Biochemist: The target is a DUF3224 domain-containing protein from Gammaproteobacteria.
Target sequence: MQLSGSFEITLEPQQDEQSPAGRMLINKQYSGGLEGVGIGQMLSKRTEAGASVYAAIEEFEGKVNGKQGSFSLFHTGQMSASSQELNIMIVEGSGSGALEGITGTLAITQSGGAHAYTFEYSL
Starting minibinder: DVIEEALEALRRTAERAEERTGLKAYVFAAPVEGIPSVLLYLPSRDGDRAYVFMLPFNSKGEANEFFFNMPAEEFEREFRRR

Predicted starting complex, target first:
Amino acid sequence: MQLSGSFEITLEPQQDEQSPAGRMLINKQYSGGLEGVGIGQMLSKRTEAGASVYAAIEEFEGKVNGKQGSFSLFHTGQMSASSQELNIMIVEGSGSGALEGITGTLAITQSGGAHAYTFEYSL
Amino acid sequence: DVIEEALEALRRTAERAEERTGLKAYVFAAPVEGIPSVLLYLPSRDGDRAYVFMLPFNSKGEANEFFFNMPAEEFEREFRRR
Repeated sequence: MQLSGSFEITLEPQQDEQSPAGRMLINKQYSGGLEGVGIGQMLSKRTEAGASVYAAIEEFEGKVNGKQGSFSLFHTGQMSASSQELNIMIVEGSGSGALEGITGTLAITQSGGAHAYTFEYSL
Repeated sequence: DVIEEALEALRRTAERAEERTGLKAYVFAAPVEGIPSVLLYLPSRDGDRAYVFMLPFNSKGEANEFFFNMPAEEFEREFRRR
């Protein structure tokens, strides 16, 4: 099954600058096929060679095609001069409510001045 | 113009980040590793780090999202000079 929509994101850097990896809270307000809020914690790093990575755990609470529940998303992102990869997947076993047993992935794009997404899932 | 559309989206994100944190946020277009991109920069409270949300564009003009952070002095040198 496939849904699409957009989100707005709020970013909040965290005050632990002694840590070698940067840390940020993210808040996503989802509209469209997903309706709800994702609250995430993100770590990132950039090397002197210009390679960047980030990883995040995001907790979604809201509706998937009108079905109310929650689940977790695991983000991995990698970028360098030669590659860009972003993978966002539902953490197996994290679904609750009407979303119990949900599996899937999220892909992000930019469309019409919006942070757009495509959500592929199974229940 | 896909870059101008992405700049508009990040300006809204910057406004929310400024409201949340009380810190000044900056939005601009710049290449990252040779890839056309739009960047949102947030300084750390002590000013020593740059936290970056970026939208790099692929060859089809579709953007993804990535995050990184780096020393603010290096960020200014690498990305803010045009």
Where is the site?

Structural biologist: Mostly on the target's strands, where hydrophobic I9, L11 and M79 lie among polar residues. Every structure and binding outcome here is computed, not measured.

Biochemist: Take binder substitutions P to K at position 56 and F to I at 79. Strand residue P56 rests on target M79 and Q84, helical F79 on target R46. What is the predicted consequence?

Structural biologist: Greatly reduced binding. No reliable pose emerges, so contacts cannot explain it.

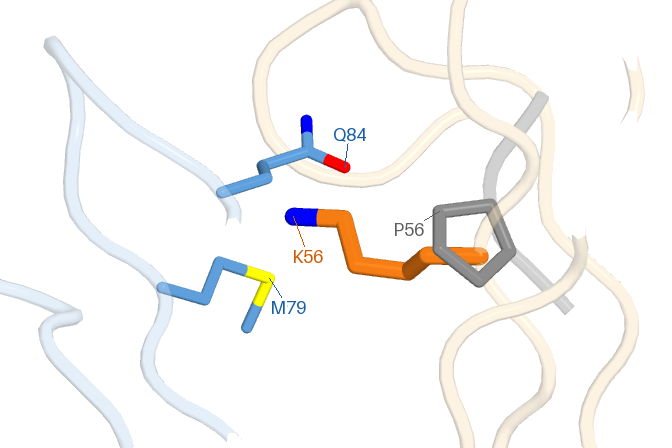
Position 56, P to K, near target M79 and Q84, with the old side chain gray, the new orange and target residues blue. The close-ups each come from a single predicted structure, whose polar contacts are dashed; the text follows the consensus of the predictions, so the two can differ.

Biochemist: Try A to S at position 9 and R to K at 20, in the first helix. A9 grazes the target around G113; R20 touches target T10 and salt-bridges E12. Does predicted binding drop?

Structural biologist: No, it climbs, making this mutant the running best. S9 hydrogen-bonds to the target's G113 backbone, while K20 only packs against E12. The small hydroxyl plausibly helps, though neither substitution is isolated.

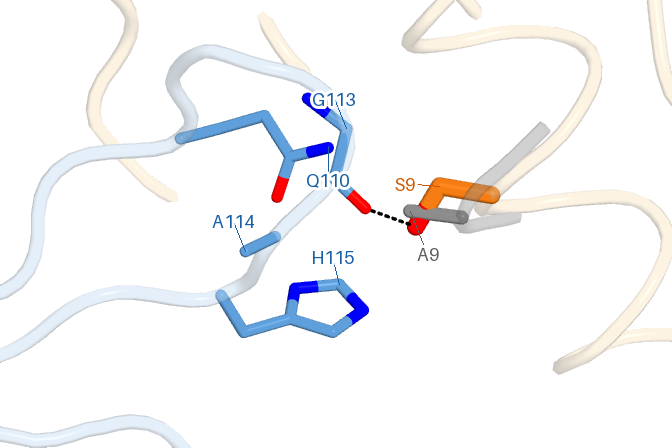
Position 9, A to S, near target G113 and H115.

Biochemist: Consider E to Q at position 5, on target G112, and P to A at 56, on target M79 and Q84. Is predicted binding diminished?

Structural biologist: Yes, diminished. Q5 keeps its contact, but A56 leaves M79, so the proline ring's packing may be missed.

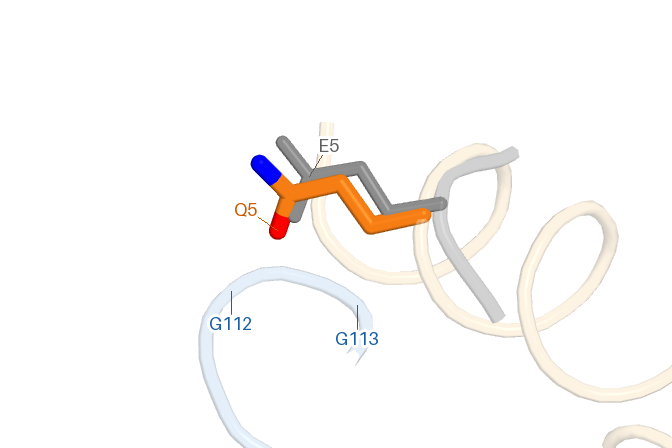
Position 5, E to Q, near target G112 and G113.

Biochemist: Take L to G at position 55 and F to W at 67, both in strands. L55 touches target Q110; F67 meets target L11, M24, I26, M42 and Y54. Does this retain, exceed or fall short of the running best?

Structural biologist: It falls far short in the prediction. G55 loses its contact, and W67 loses target M24 and I26. Glycine may loosen the strand, and tryptophan may fit poorly.

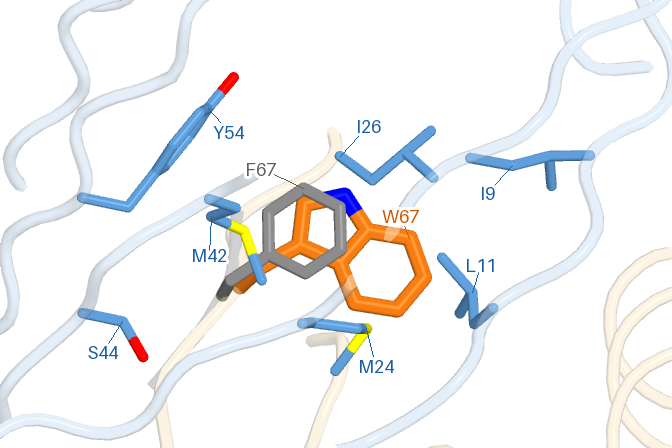
Position 67, F to W, among target L11, M24, I26, M42 and Y54.

Biochemist: Try R to Y at position 16 and A to N at 63. R16 salt-bridges target E8 and hydrogen-bonds to I9's backbone; A63 pairs backbones with target Q110. Is affinity lost?

Structural biologist: Yes, predicted affinity falls sharply. N63 still bonds to target Q110, but Y16 merely packs on T10. Losing arginine's charge and bonding probably contributes.

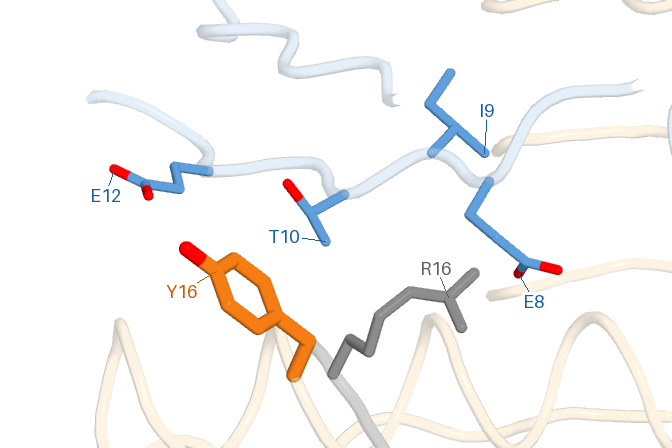
Position 16, R to Y, near target E8, I9 and T10.

Biochemist: Now R to F at position 16, again replacing the partner of target E8, and E to V at 65. Loop residue E65 touches target F7 and I108 and hydrogen-bonds to H115. Better, worse or the same?

Structural biologist: Far worse, as modelled. F16 touches only target T10, and V65 only I108. Both positions lose polar bonds, a likely cost.

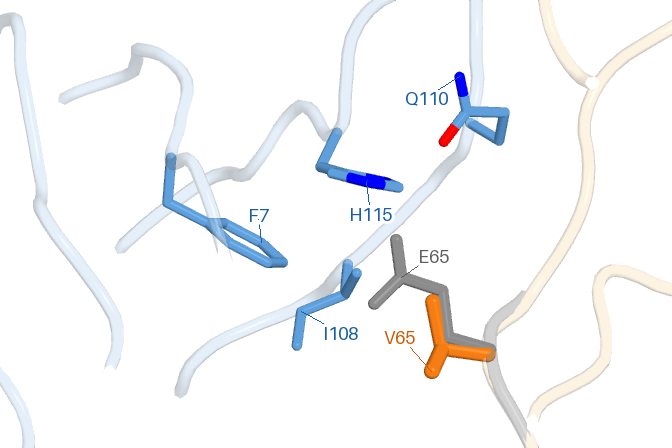
Position 65, E to V, near target F7, I108 and H115.

Biochemist: Pair E to V at position 65, beside target H115, with Y to I at 51. Strand residue Y51 contacts target P13, G22, M24 and Q14's backbone. What follows for predicted binding?

Structural biologist: A large reduction, without a dependable pose. Neither replacement side chain can hydrogen-bond, but that explanation is conjecture.

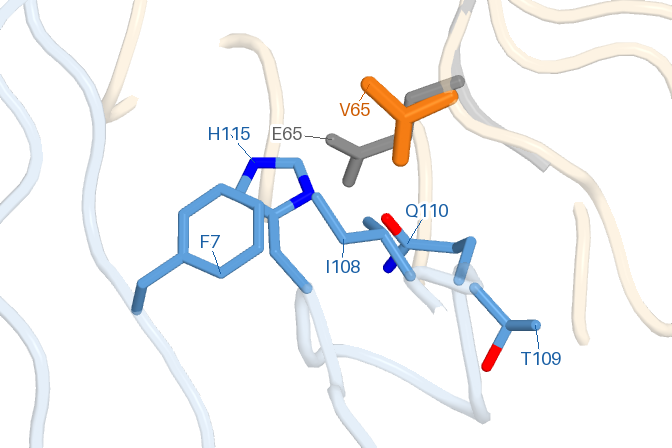
Position 65, E to V, near target I108, Q110 and H115.

Biochemist: Take M to L at position 54, on target M79, and E to Y at 78, a helical residue salt-bridging target R46. Does predicted binding drop?

Structural biologist: Yes, it drops. L54 still meets target M79; Y78 forfeits the bridge and just brushes E48. Either side chain's shape could be unsuitable.

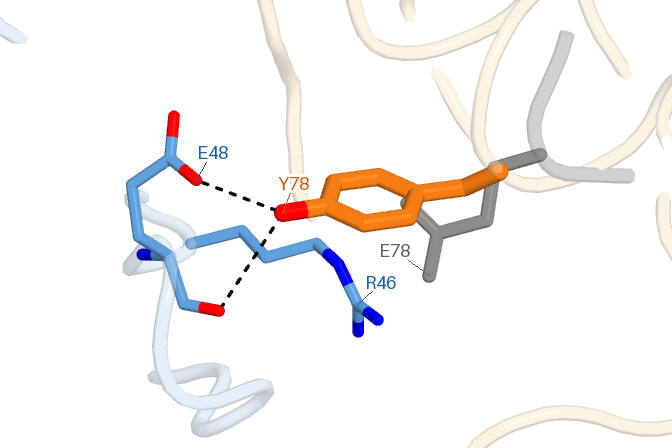
Position 78, E to Y, near target R46 and E48.

Biochemist: Consider L to Q at position 42, a strand residue on target L11 and P13, and L to K at 55, on target Q110. Is predicted binding diminished?

Structural biologist: Yes, severely, and the pose is uncertain. Polar replacements may disrupt the leucines' hydrophobic packing.

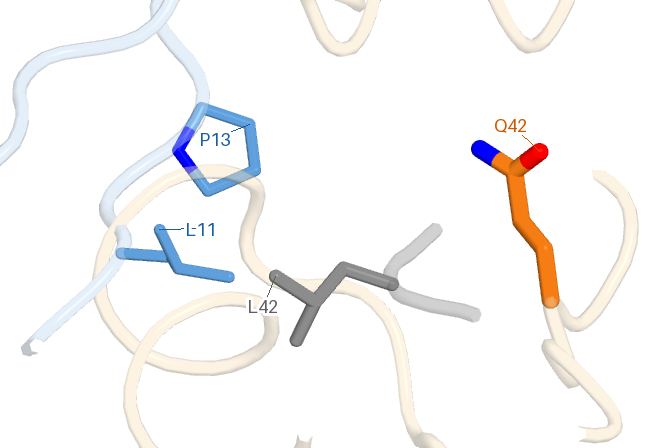
Position 42, L to Q, overlaid on the earlier pose near target L11 and P13.

Biochemist: Try A to S at position 17, which grazes target L11 from the first helix, and E to Q at 78, the partner of target R46. How does it compare with the running best?

Structural biologist: It exceeds it in predicted binding and takes its place. S17 packs on target L11 and hydrogen-bonds to its backbone, while binder T13 gains a bond to target I9's backbone. Better helix anchoring may be responsible, though the substitutions come together. Q78 hardly reaches target R46, so that bridge looks dispensable.

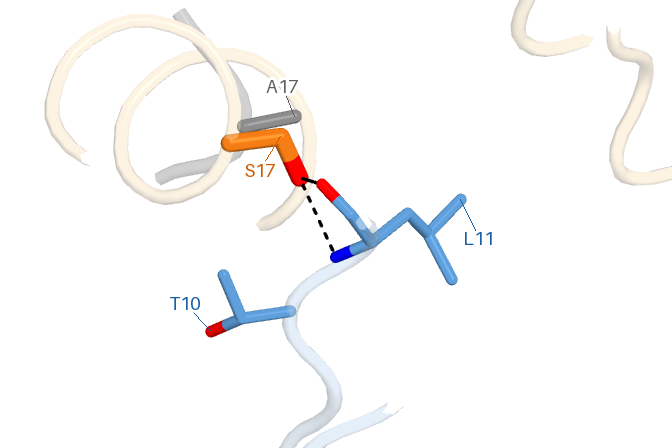
Position 17, A to S, near target T10 and L11.

Biochemist: Take D to S at position 46, a loop residue hydrogen-bonded to target Q15, and P to R at 56, on target M79. Is affinity lost?

Structural biologist: Yes, a great deal, by prediction. S46 loses its bond. R56 bonds to target Q84 and the S80 and S83 backbones, but binder S9 loses its bond to target H115. Arginine may shift the fit.

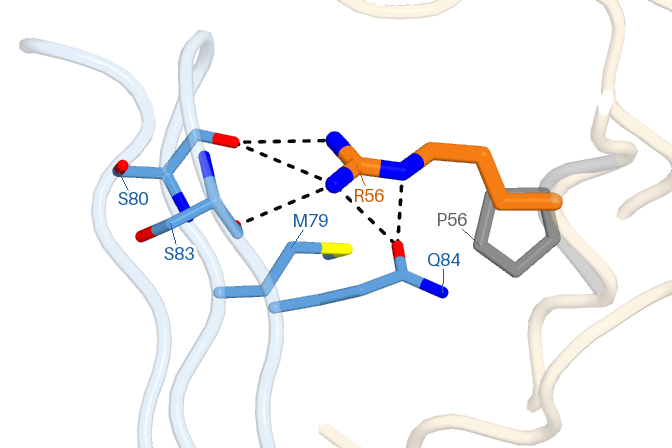
Position 56, P to R, near target M79, S80, S83 and Q84.

Biochemist: Now F to E at position 53 and N to V at 69, both in strands. F53 covers target I9, L11 and H115; N69 hydrogen-bonds to target S44. Better, worse or the same?

Structural biologist: Predicted to be worse. E53 bonds to target H115 but abandons the hydrophobic pair, which probably disfavors a charge. V69 touches target G22 and bonds to S44 only through its own backbone.

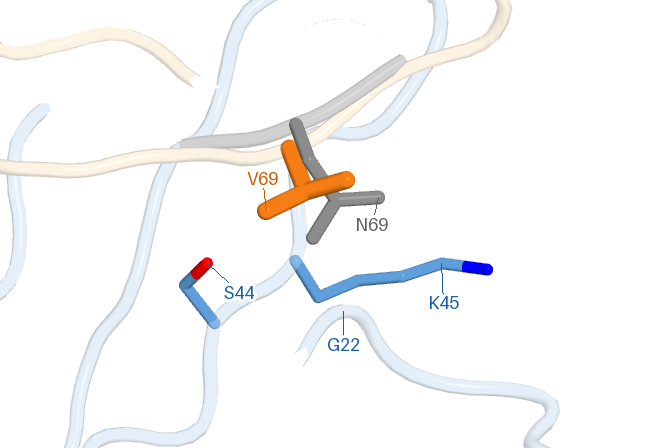
Position 69, N to V, near target G22 and S44.

Biochemist: Combine P to R at position 56, on target M79, with N to V at 69, on target S44. What is the predicted consequence?

Structural biologist: Reduced binding. R56 makes its extra bonds again, apparently without compensating, and V69 lacks asparagine's bonding amide.

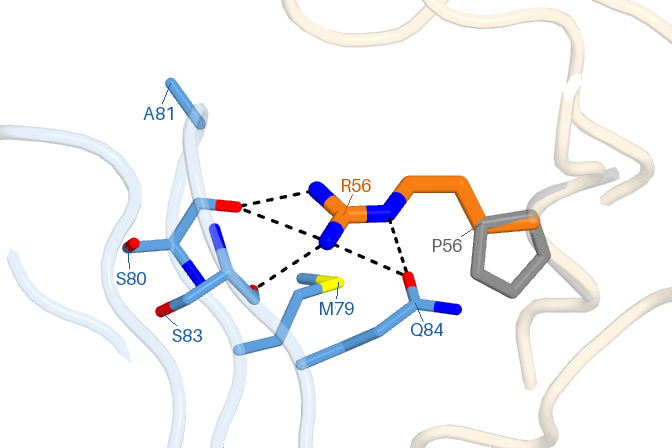
Position 56, P to R, near target M79, S80, A81 and Q84.

Biochemist: Try P to R at position 56, on target M79, with V to P at 2, which has no lasting target contact. Does predicted binding drop?

Structural biologist: Yes, it drops. P2 also stays clear of the target, pointing toward R56 despite its added bonds, though proline could disturb the first helix.

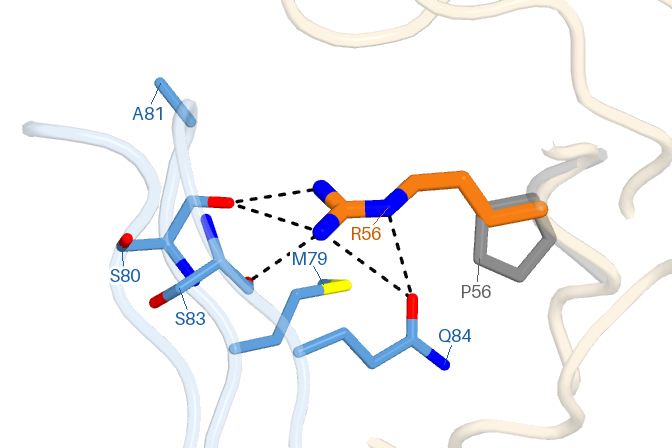
Position 56, P to R, beside target M79, S83 and Q84.

Biochemist: Take P to R at position 56, on target M79, with N to T at 64, a loop residue hydrogen-bonded to target Q84. Is predicted binding diminished?

Structural biologist: Yes, diminished, although T64 keeps that bond. In every R56 mutant, binder E33 loses target G50, suggesting that arginine's local gains disturb packing elsewhere.

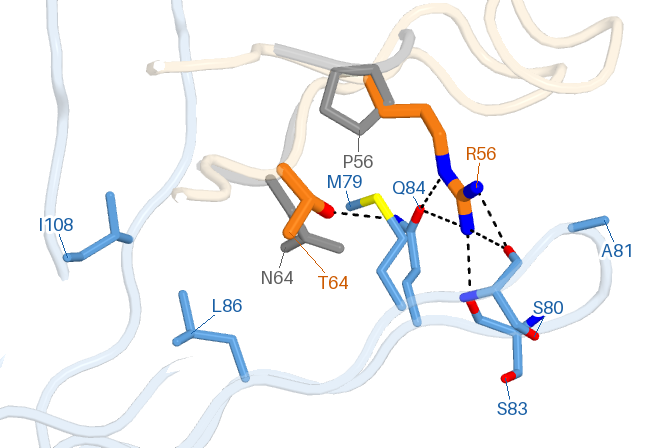
Positions 56, P to R, and 64, N to T, near target M79 and Q84.

Biochemist: Consider S to N at position 9, bonded to target G113 and H115, and F to D at 68, a strand residue on target R46 and S52. Does this retain, exceed or fall short of the running best?

Structural biologist: It falls far short in the prediction, with no trustworthy pose. Asparagine may crowd serine's spot, and aspartate cannot supply aromatic packing.

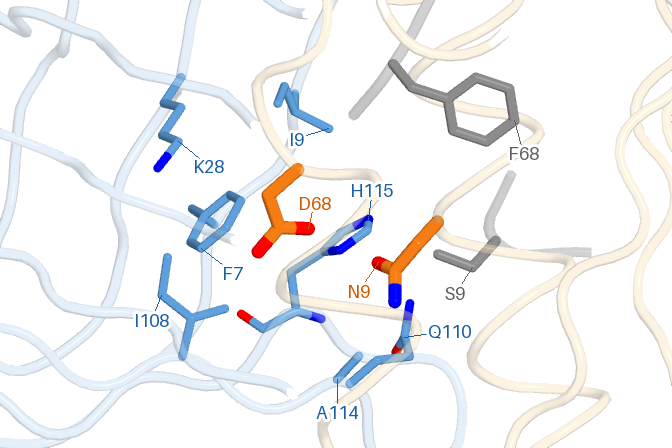
Positions 9, S to N, and 68, F to D, overlaid on the earlier pose, with target Q110 and H115.

Biochemist: Which design is best overall?

Structural biologist: The mutant carrying S9, S17, K20 and Q78, predicted to bind far better than the start, with a confidently modelled interface.
Final sequence: DVIEEALESLRRTAERSEEKTGLKAYVFAAPVEGIPSVLLYLPSRDGDRAYVFMLPFNSKGEANEFFFNMPAEEFERQFRRR

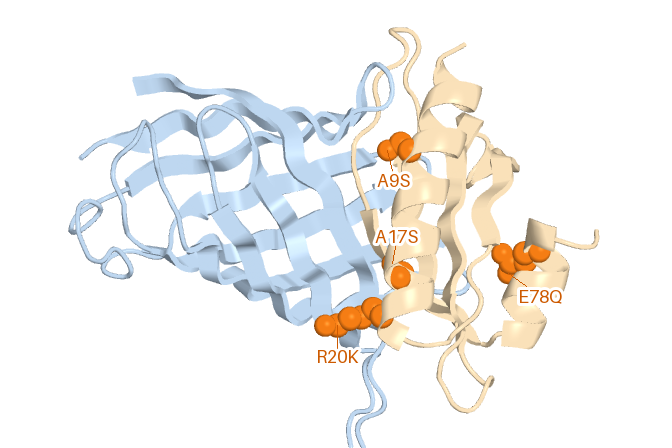
The final complex, target pale blue and binder pale orange, with side chains changed from the start as orange spheres.

Biochemist: What does this target want from a binder?

Structural biologist: Allowing for the paired substitutions, the predictions favor small hydroxyls at binder positions 9 and 17, bonding to the target's G113 and L11 backbones. They favor hydrophobic or aromatic L42, Y51, F53, L55, F67 and F68 against the target's strands, and compact P56 on target M79. Polar binder residues R16, D46, E65 and N69 suit target E8, Q15, H115 and S44, respectively. They disfavor long, basic side chains at binder position 56, polar replacements for the packing residues, and swapping those polar partners for aromatic or aliphatic side chains.